Redesigning a nanobody against a bacterial carboxymuconolactone decarboxylase-like protein

The target was a bacterial protein with a carboxymuconolactone decarboxylase-like domain, and the sequence used may be only one domain of it. The binder was a nanobody of 126 residues.

Target sequence: MGEQTALNQKRMELLKKFRSAAPDFMAAEFGVLQKVYSEGALAVKVKRLMSLAIALRAGCINCILSQTQYALDAGATREEILETIEVVVAMSGTTGIAESLRVIEYLDEQGKL

Starting nanobody: QVQLVESGGGLVQAGDSLRLSCAASGRTFPPYYEGWFRQALGKEREFVAVINGNDGKTYYTDSVKGRFTISRDNAKNTVYLQMNSLKPEDTAVYYCARGYEVVPNPEVLVRYMDYWGQGTQVTVSS

In silico complex, binder last:
């Protein structure tokens, strides 16, 4: 199992533990996610690519990995993910490249690079 | 903590019907998806039928469309799978599951289901 894939699996395990530890709080947060990631003026795919860009700008490892996978699940192509990275680099420069190497490794691990 | 208990499996003949039940207990809130998955011997677990908790829409894998019906009894906190016109290829362990990840389609749900039942065997002889 690749390093980034293993980190993402650990994130999912810990998220289940968090839900069990704080069910009422996590239910409230879950309500926000259900509203945001439904079809609306923007397709869910577009919202997930926006979320990936935000995660890359923030440098959040767990967020970068989860939003990459959620974008793939929503039908994002390799090309759409790479163009999302290009937007991040335009706004962030070399830091955007550096953070995006995690996406490159994750895609390579999945056979999608 | 949520507990899911399946019932209603068994051995039947091709063409027969079965109704599976999944009772949820423990402290719960409505899931994003809940429903039924199956695993045939030597195969990966696959989605069968699910209900979206947000809008009530139902989804079925292609091989069961028109034969299986998922439904929910909110008062009993129970989800059902009515399986009609059963075929030998429907033979599998059937699992109910609940997931709280917001994902766009049922094909990825196996990865995202948080709680699983113990499974109930359905065997369809020819």

The site was mostly helical. On the target it included a basic pair (K16 and R19), a largely nonpolar stretch (P23, A27, F30 and L33), and neighbouring Y70 and D73. The nanobody met it with CDR1 and CDR3. Residues are numbered sequentially along each chain, not by an antibody convention.

Nothing was measured in the laboratory, and every structure and outcome was computed. Each variant was made from, and compared with, the best design so far, called the working design. Mutations always refer to the nanobody.

1. V108K + Y112H changed two CDR3 residues. V108 rested against target D73, while Y112 packed on target M12, Y70 and D73 and hydrogen-bonded to D73. The pair was predicted to be very harmful and was discarded. No reliable binding pose emerged, so new contacts could not be assigned. Histidine may have been too small to replace tyrosine, but the lysine could also have been responsible.

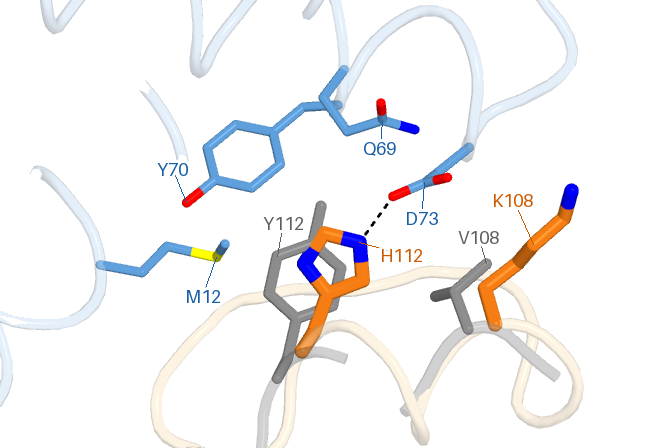
V108K + Y112H near target M12, Q69, Y70 and D73, with old side chains gray, new ones orange and target residues blue. These views use one predicted model apiece and draw its polar contacts as dashes; the text goes by what most predictions agree on, which may be fewer bonds.

2. Y100H + D114Y also lay in CDR3. Y100 packed on target R19 and F30, and D114 touched target K16 and formed a salt bridge with R19. This variant underperformed severely in silico, again without a trustworthy pose. Shrinking one ring and removing a negative charge plausibly weakened both holds on target R19.

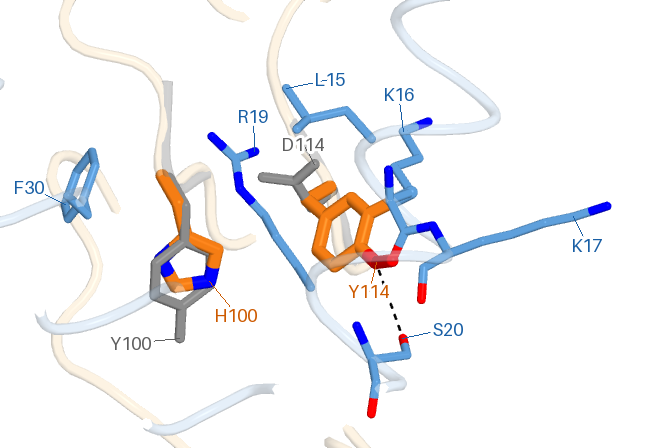
Y100H + D114Y with target K16, R19, S20 and F30.

3. F29Y + Y100L altered both rings that lay against target F30. F29, in CDR1, also touched target A27, and Y100 touched target R19. The combination was predicted to be harmful. Y29 left F30 and hydrogen-bonded to target D24. L100 kept its predecessor's partners and added others, but binder Y32 and V102 lost F30, suggesting that packing around this target ring had loosened.

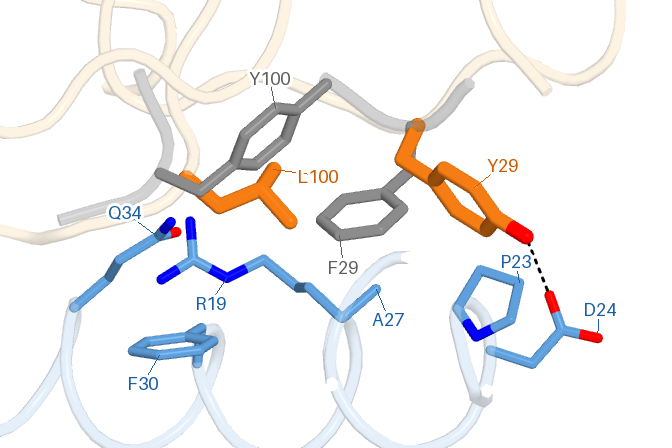
F29Y + Y100L with target R19, P23, D24, A27, F30 and Q34.

4. F29Y + E101D added a hydroxyl to the ring on target A27 and F30, and shortened a CDR3 acid that bridged to target R19 and hydrogen-bonded to target Y70. It outperformed the starting design in silico and became the working design. D101 kept both polar contacts, while Y29 held A27 and F30 and added P23. Broader ring packing or a less flexible acid may have helped, although the two could not be separated.

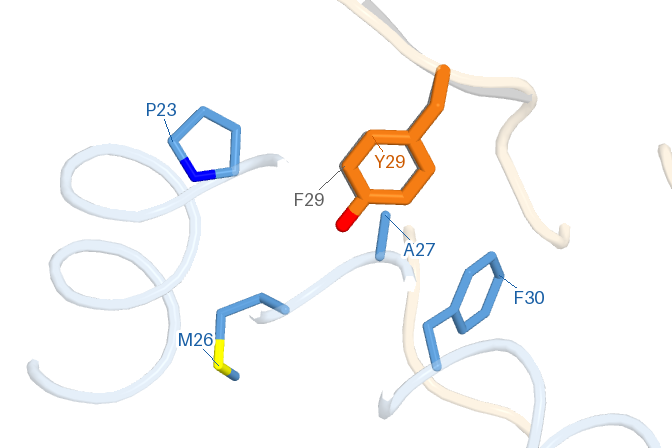
F29Y beside target P23, M26, A27 and F30.

5. Y29K + Y32F changed two CDR1 tyrosines, the first lying across target P23, A27 and F30, the second on target F30 and Q34. The predictions found this harmful. F32 kept both contacts, but K29 touched only A27. A flexible, charged chain was probably a poor cover for this nonpolar surface.

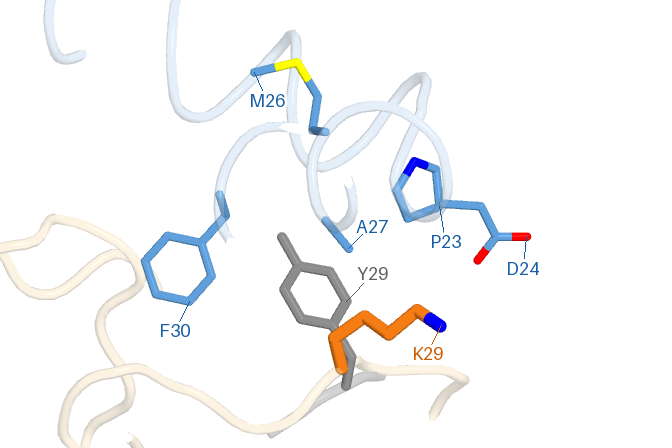
Y29K with target P23, D24, M26, A27 and F30.

6. Y29F + Y32I replaced the same two tyrosines, which flanked target F30. The variant fell far short of the working design in silico. I32 still touched target F30 and Q34, but F29 kept only P23, and binder V102 and V103 lost target F30 and Y70, respectively. A branched side chain at 32 may have supported the surrounding loops less well than a ring.

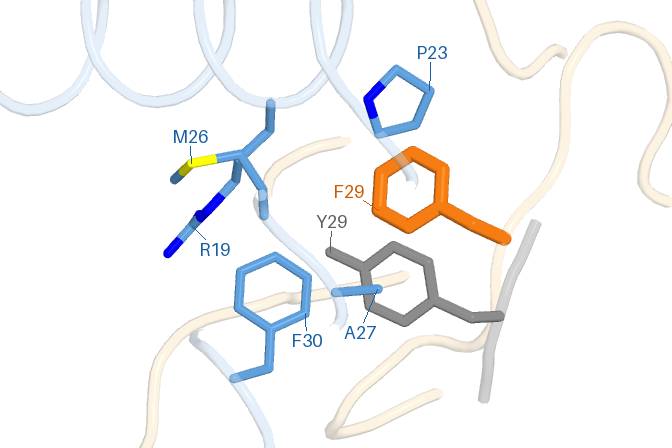
Y29F with target R19, P23, M26, A27 and F30.

7. N54D + R111K involved CDR2 and CDR3. N54 grazed target Q34, and R111 packed on target M12 and formed a salt bridge with D73. The pair was predicted to be strongly harmful. D54 remained marginal, and K111 kept the bridge but lost M12. Such modest contact changes did not explain so large a decline.

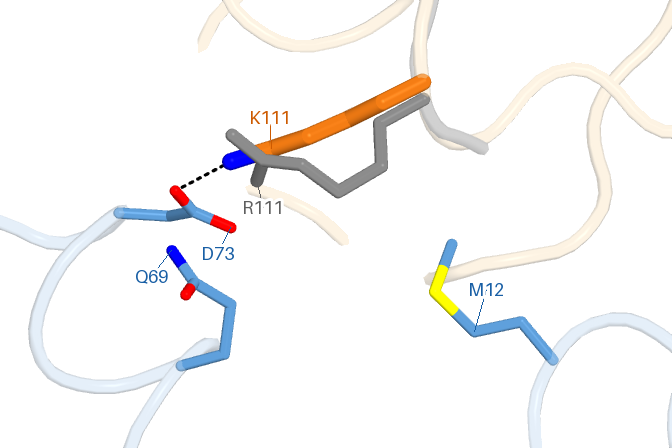
R111K near target M12, Q69 and D73.

8. Y100W + P104N enlarged the ring on target R19 and F30 and replaced a CDR3 proline that touched target A74. This was predicted to be helpful, and both mutations entered the working design. W100 kept the same partners, N104 hydrogen-bonded to the backbone of target Y37, and binder Y29 gained target M26. The broader indole may have filled its space better, or the new hydrogen bond may have steadied the loop.

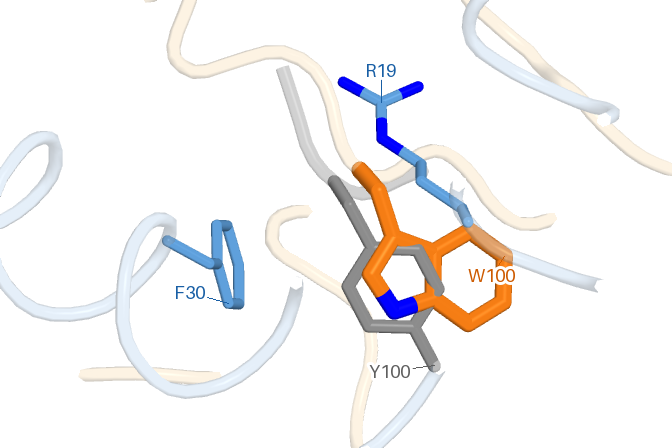
Y100W with target R19 and F30.

9. Y29S + N105G trimmed two side chains. Y29 covered target P23, M26, A27 and F30, and N105 in CDR3 hydrogen-bonded to the backbone of target D73. The variant underperformed in silico. S29 only brushed A27, and G105 made no lasting contact. Uncovering the nonpolar patch was a likely cost, although glycine may also have loosened CDR3.

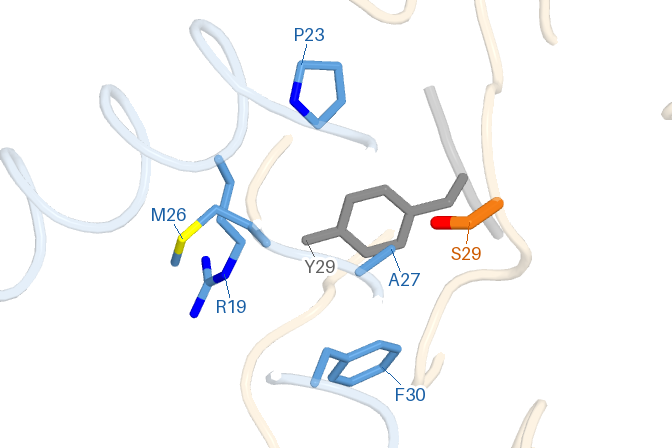
Y29S with target R19, P23, M26, A27 and F30.

10. R27A + D114E removed a CDR1 arginine that by then had no stable target contact, and lengthened the acid that engaged target K16 and R19. The variant outperformed the working design in silico and replaced it. Binder A27 made no steady contact either. E114 kept the salt bridge to R19 and the backbone hydrogen bond to K16, and now packed on both. Extra reach may have helped, as might removing a positive charge from a binder facing basic residues.

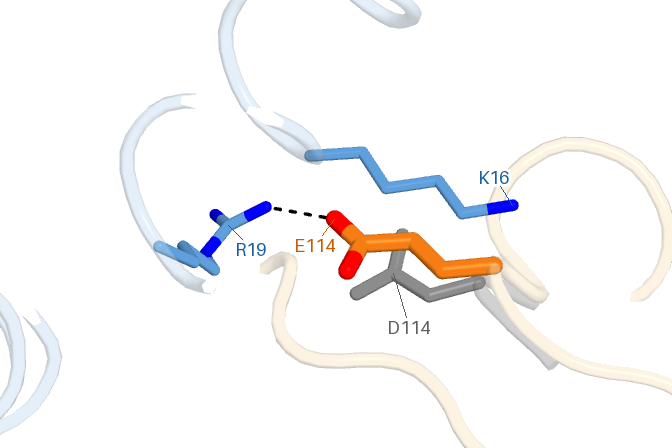
D114E with target K16 and R19.

11. Y29F + V102L removed the hydroxyl from Y29, which now hydrogen-bonded to target R19, and enlarged V102. That CDR3 valine packed on target F30, L33 and Q34, with its backbone bonded to target R48. The predicted effect was harmful. F29 kept its packing without the hydrogen bond, and L102 added target Y37, but binder N104 and N105 lost their bonds to the target backbone. The bulkier leucine may have displaced the loop.

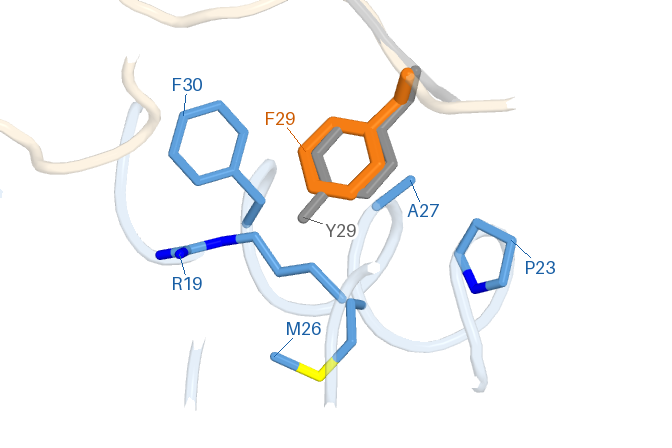
Y29F among target R19, P23, M26, A27 and F30.

12. N104D + V108N changed the asparagine bonded to the backbone of target Y37 and the valine resting on target D73. In silico, it underperformed. D104 lost its bond and only grazed target V44, as might be expected of a side chain unable to donate a hydrogen bond. N108 bonded to D73, while binder R111 lost its salt bridge there. Which change mattered was unclear.

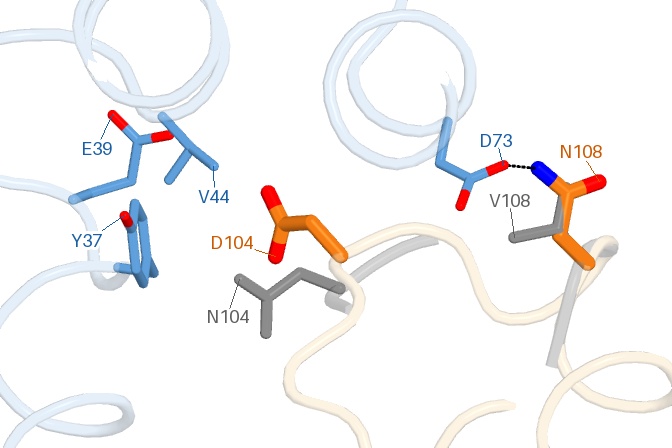
N104D + V108N with target Y37, E39, V44 and D73.

13. N104D + R111K again altered the partner of target Y37, along with the arginine that now packed on target Q69 and bridged to D73. The pair was predicted to be harmless, but without a gain it was not kept. K111 preserved both contacts, and D104 barely reached Y37. The bond to Y37 thus seemed dispensable, and suspicion in variants 7 and 12 shifted toward N54D and V108N, although variant 7 had a different background.

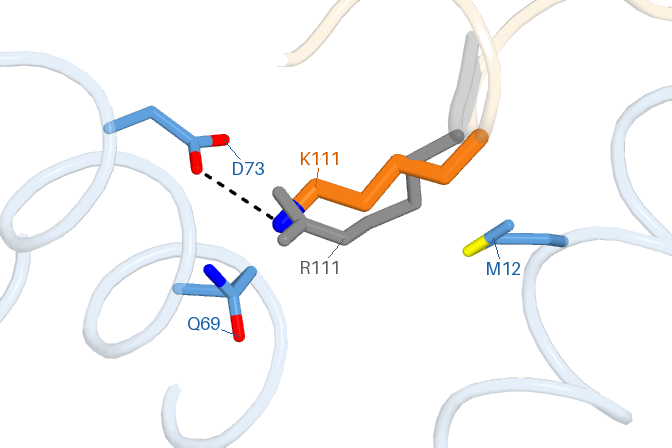
R111K with target M12, Q69 and D73.

14. N54S + R111Q shortened the residue then packing on target Q34 and removed the charge paired with target D73. The variant was level with the working design in silico and was set aside. S54 only skimmed Q34, and Q111 lost Q69 and D73, just brushing target M12. Even the salt bridge appeared to contribute little, perhaps because water competed for both charges.

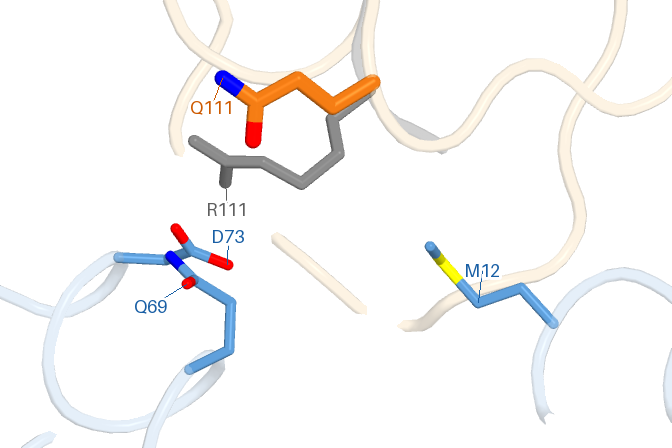
R111Q near target M12, Q69 and D73.

15. Y32R + Y115F changed the tyrosine on target F30 and Q34 and a CDR3 tyrosine on target K16. This was predicted to be harmful. R32 still touched F30 and hydrogen-bonded to Q34, and F115 stayed on K16, but binder N105 lost its bond to target D73. Arginine may have suited the neighbourhood of F30 less well than a ring, though the contacts gave no clear answer.

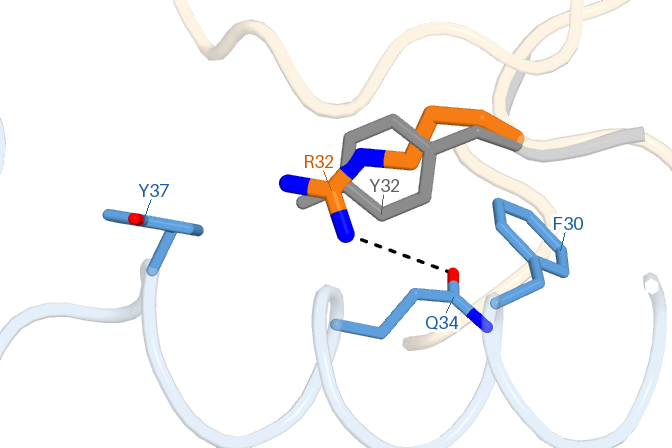
Y32R with target F30, Q34 and Y37.

16. Y29F + V108S removed the hydroxyl bonded to target R19 and placed one on the residue touching target D73. The predictions rated the exchange harmless, and the working design stood. F29 covered the whole nonpolar patch, and S108 both packed on and hydrogen-bonded to D73, while binder R111 lost its bridge. The ring at 29 seemed to matter more than its hydroxyl, which made V102L the likelier liability in variant 11.

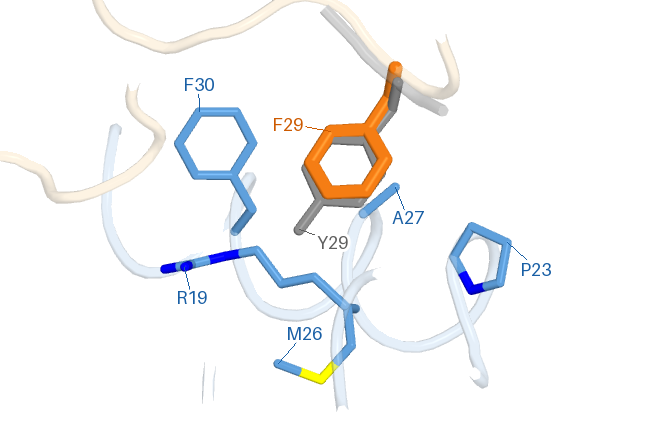
Y29F against target R19, P23, M26, A27 and F30.

17. Y29L + E114N replaced the ring spanning target P23, M26, A27 and F30 and the acid paired with target R19. The variant underperformed by a wide margin in silico. L29 touched only A27, and N114 kept only the backbone bond to target K16. Both positions had let go of R19, and a nonpolar side chain alone was apparently not enough to cover the patch.

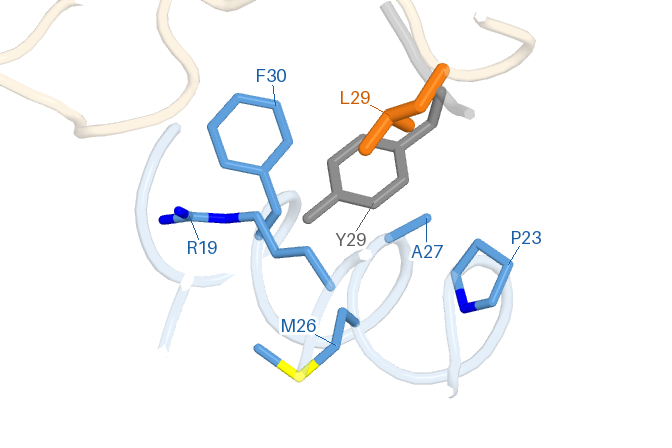
Y29L with target R19, P23, M26, A27 and F30.

18. Y29F + E114Q changed the same two partners of target R19 while roughly preserving their shapes. It was predicted to be harmful. F29 still covered the patch but lost R19. Q114 packed on K16 and R19 and hydrogen-bonded to target S20 and the K16 backbone, but formed no salt bridge. Since Y29F had been tolerated in variant 16, the missing charge was the likelier cause.

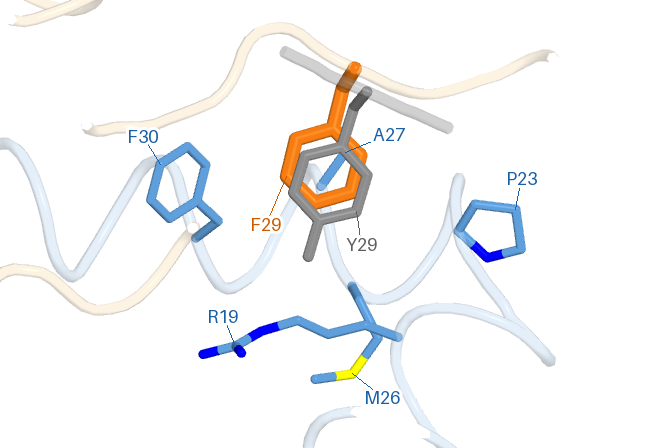
Y29F beside target R19, P23, M26, A27 and F30.

The best design overall was variant 10, which carried R27A + F29Y + Y100W + E101D + P104N + D114E. It far outperformed the starting nanobody in silico, and its interface was predicted with confidence.

Final nanobody: QVQLVESGGGLVQAGDSLRLSCAASGATYPPYYEGWFRQALGKEREFVAVINGNDGKTYYTDSVKGRFTISRDNAKNTVYLQMNSLKPEDTAVYYCARGWDVVNNPEVLVRYMEYWGQGTQVTVSS

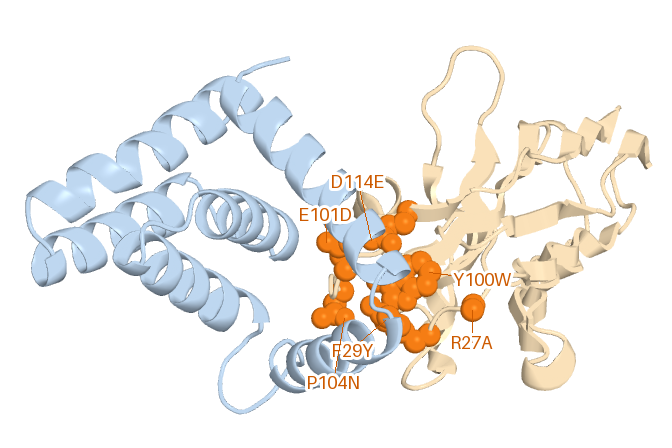
The final complex, with the target pale blue, the nanobody pale orange and side chains that differ from the start shown as orange spheres.

Because mutations came in pairs, the preferences of single positions remain inferences. The predictions favored aromatic rings around target F30: tyrosine or phenylalanine at binder 29, spanning target P23, M26 and A27, along with tyrosine at 32 and tryptophan at 100. They also favored a compact valine at binder 102 and an acid at 114, with glutamate reaching target K16 and R19. Toward target Y70 and D73, the best design relied on binder D101, V103, N105 and Y112. Positions 104 and 111 were more forgiving, and serine was tolerated at 54 and 108.

The predictions argued against nonaromatic residues at binder 29, 32 or 100, extra bulk at 102, and loss of the negative charge at 114. They also gave reason for caution with aspartate at 54, lysine or asparagine at 108, and histidine at 112. New hydrogen bonds did not appear to make up for lost ring packing or for the salt bridge from binder 114 to target R19.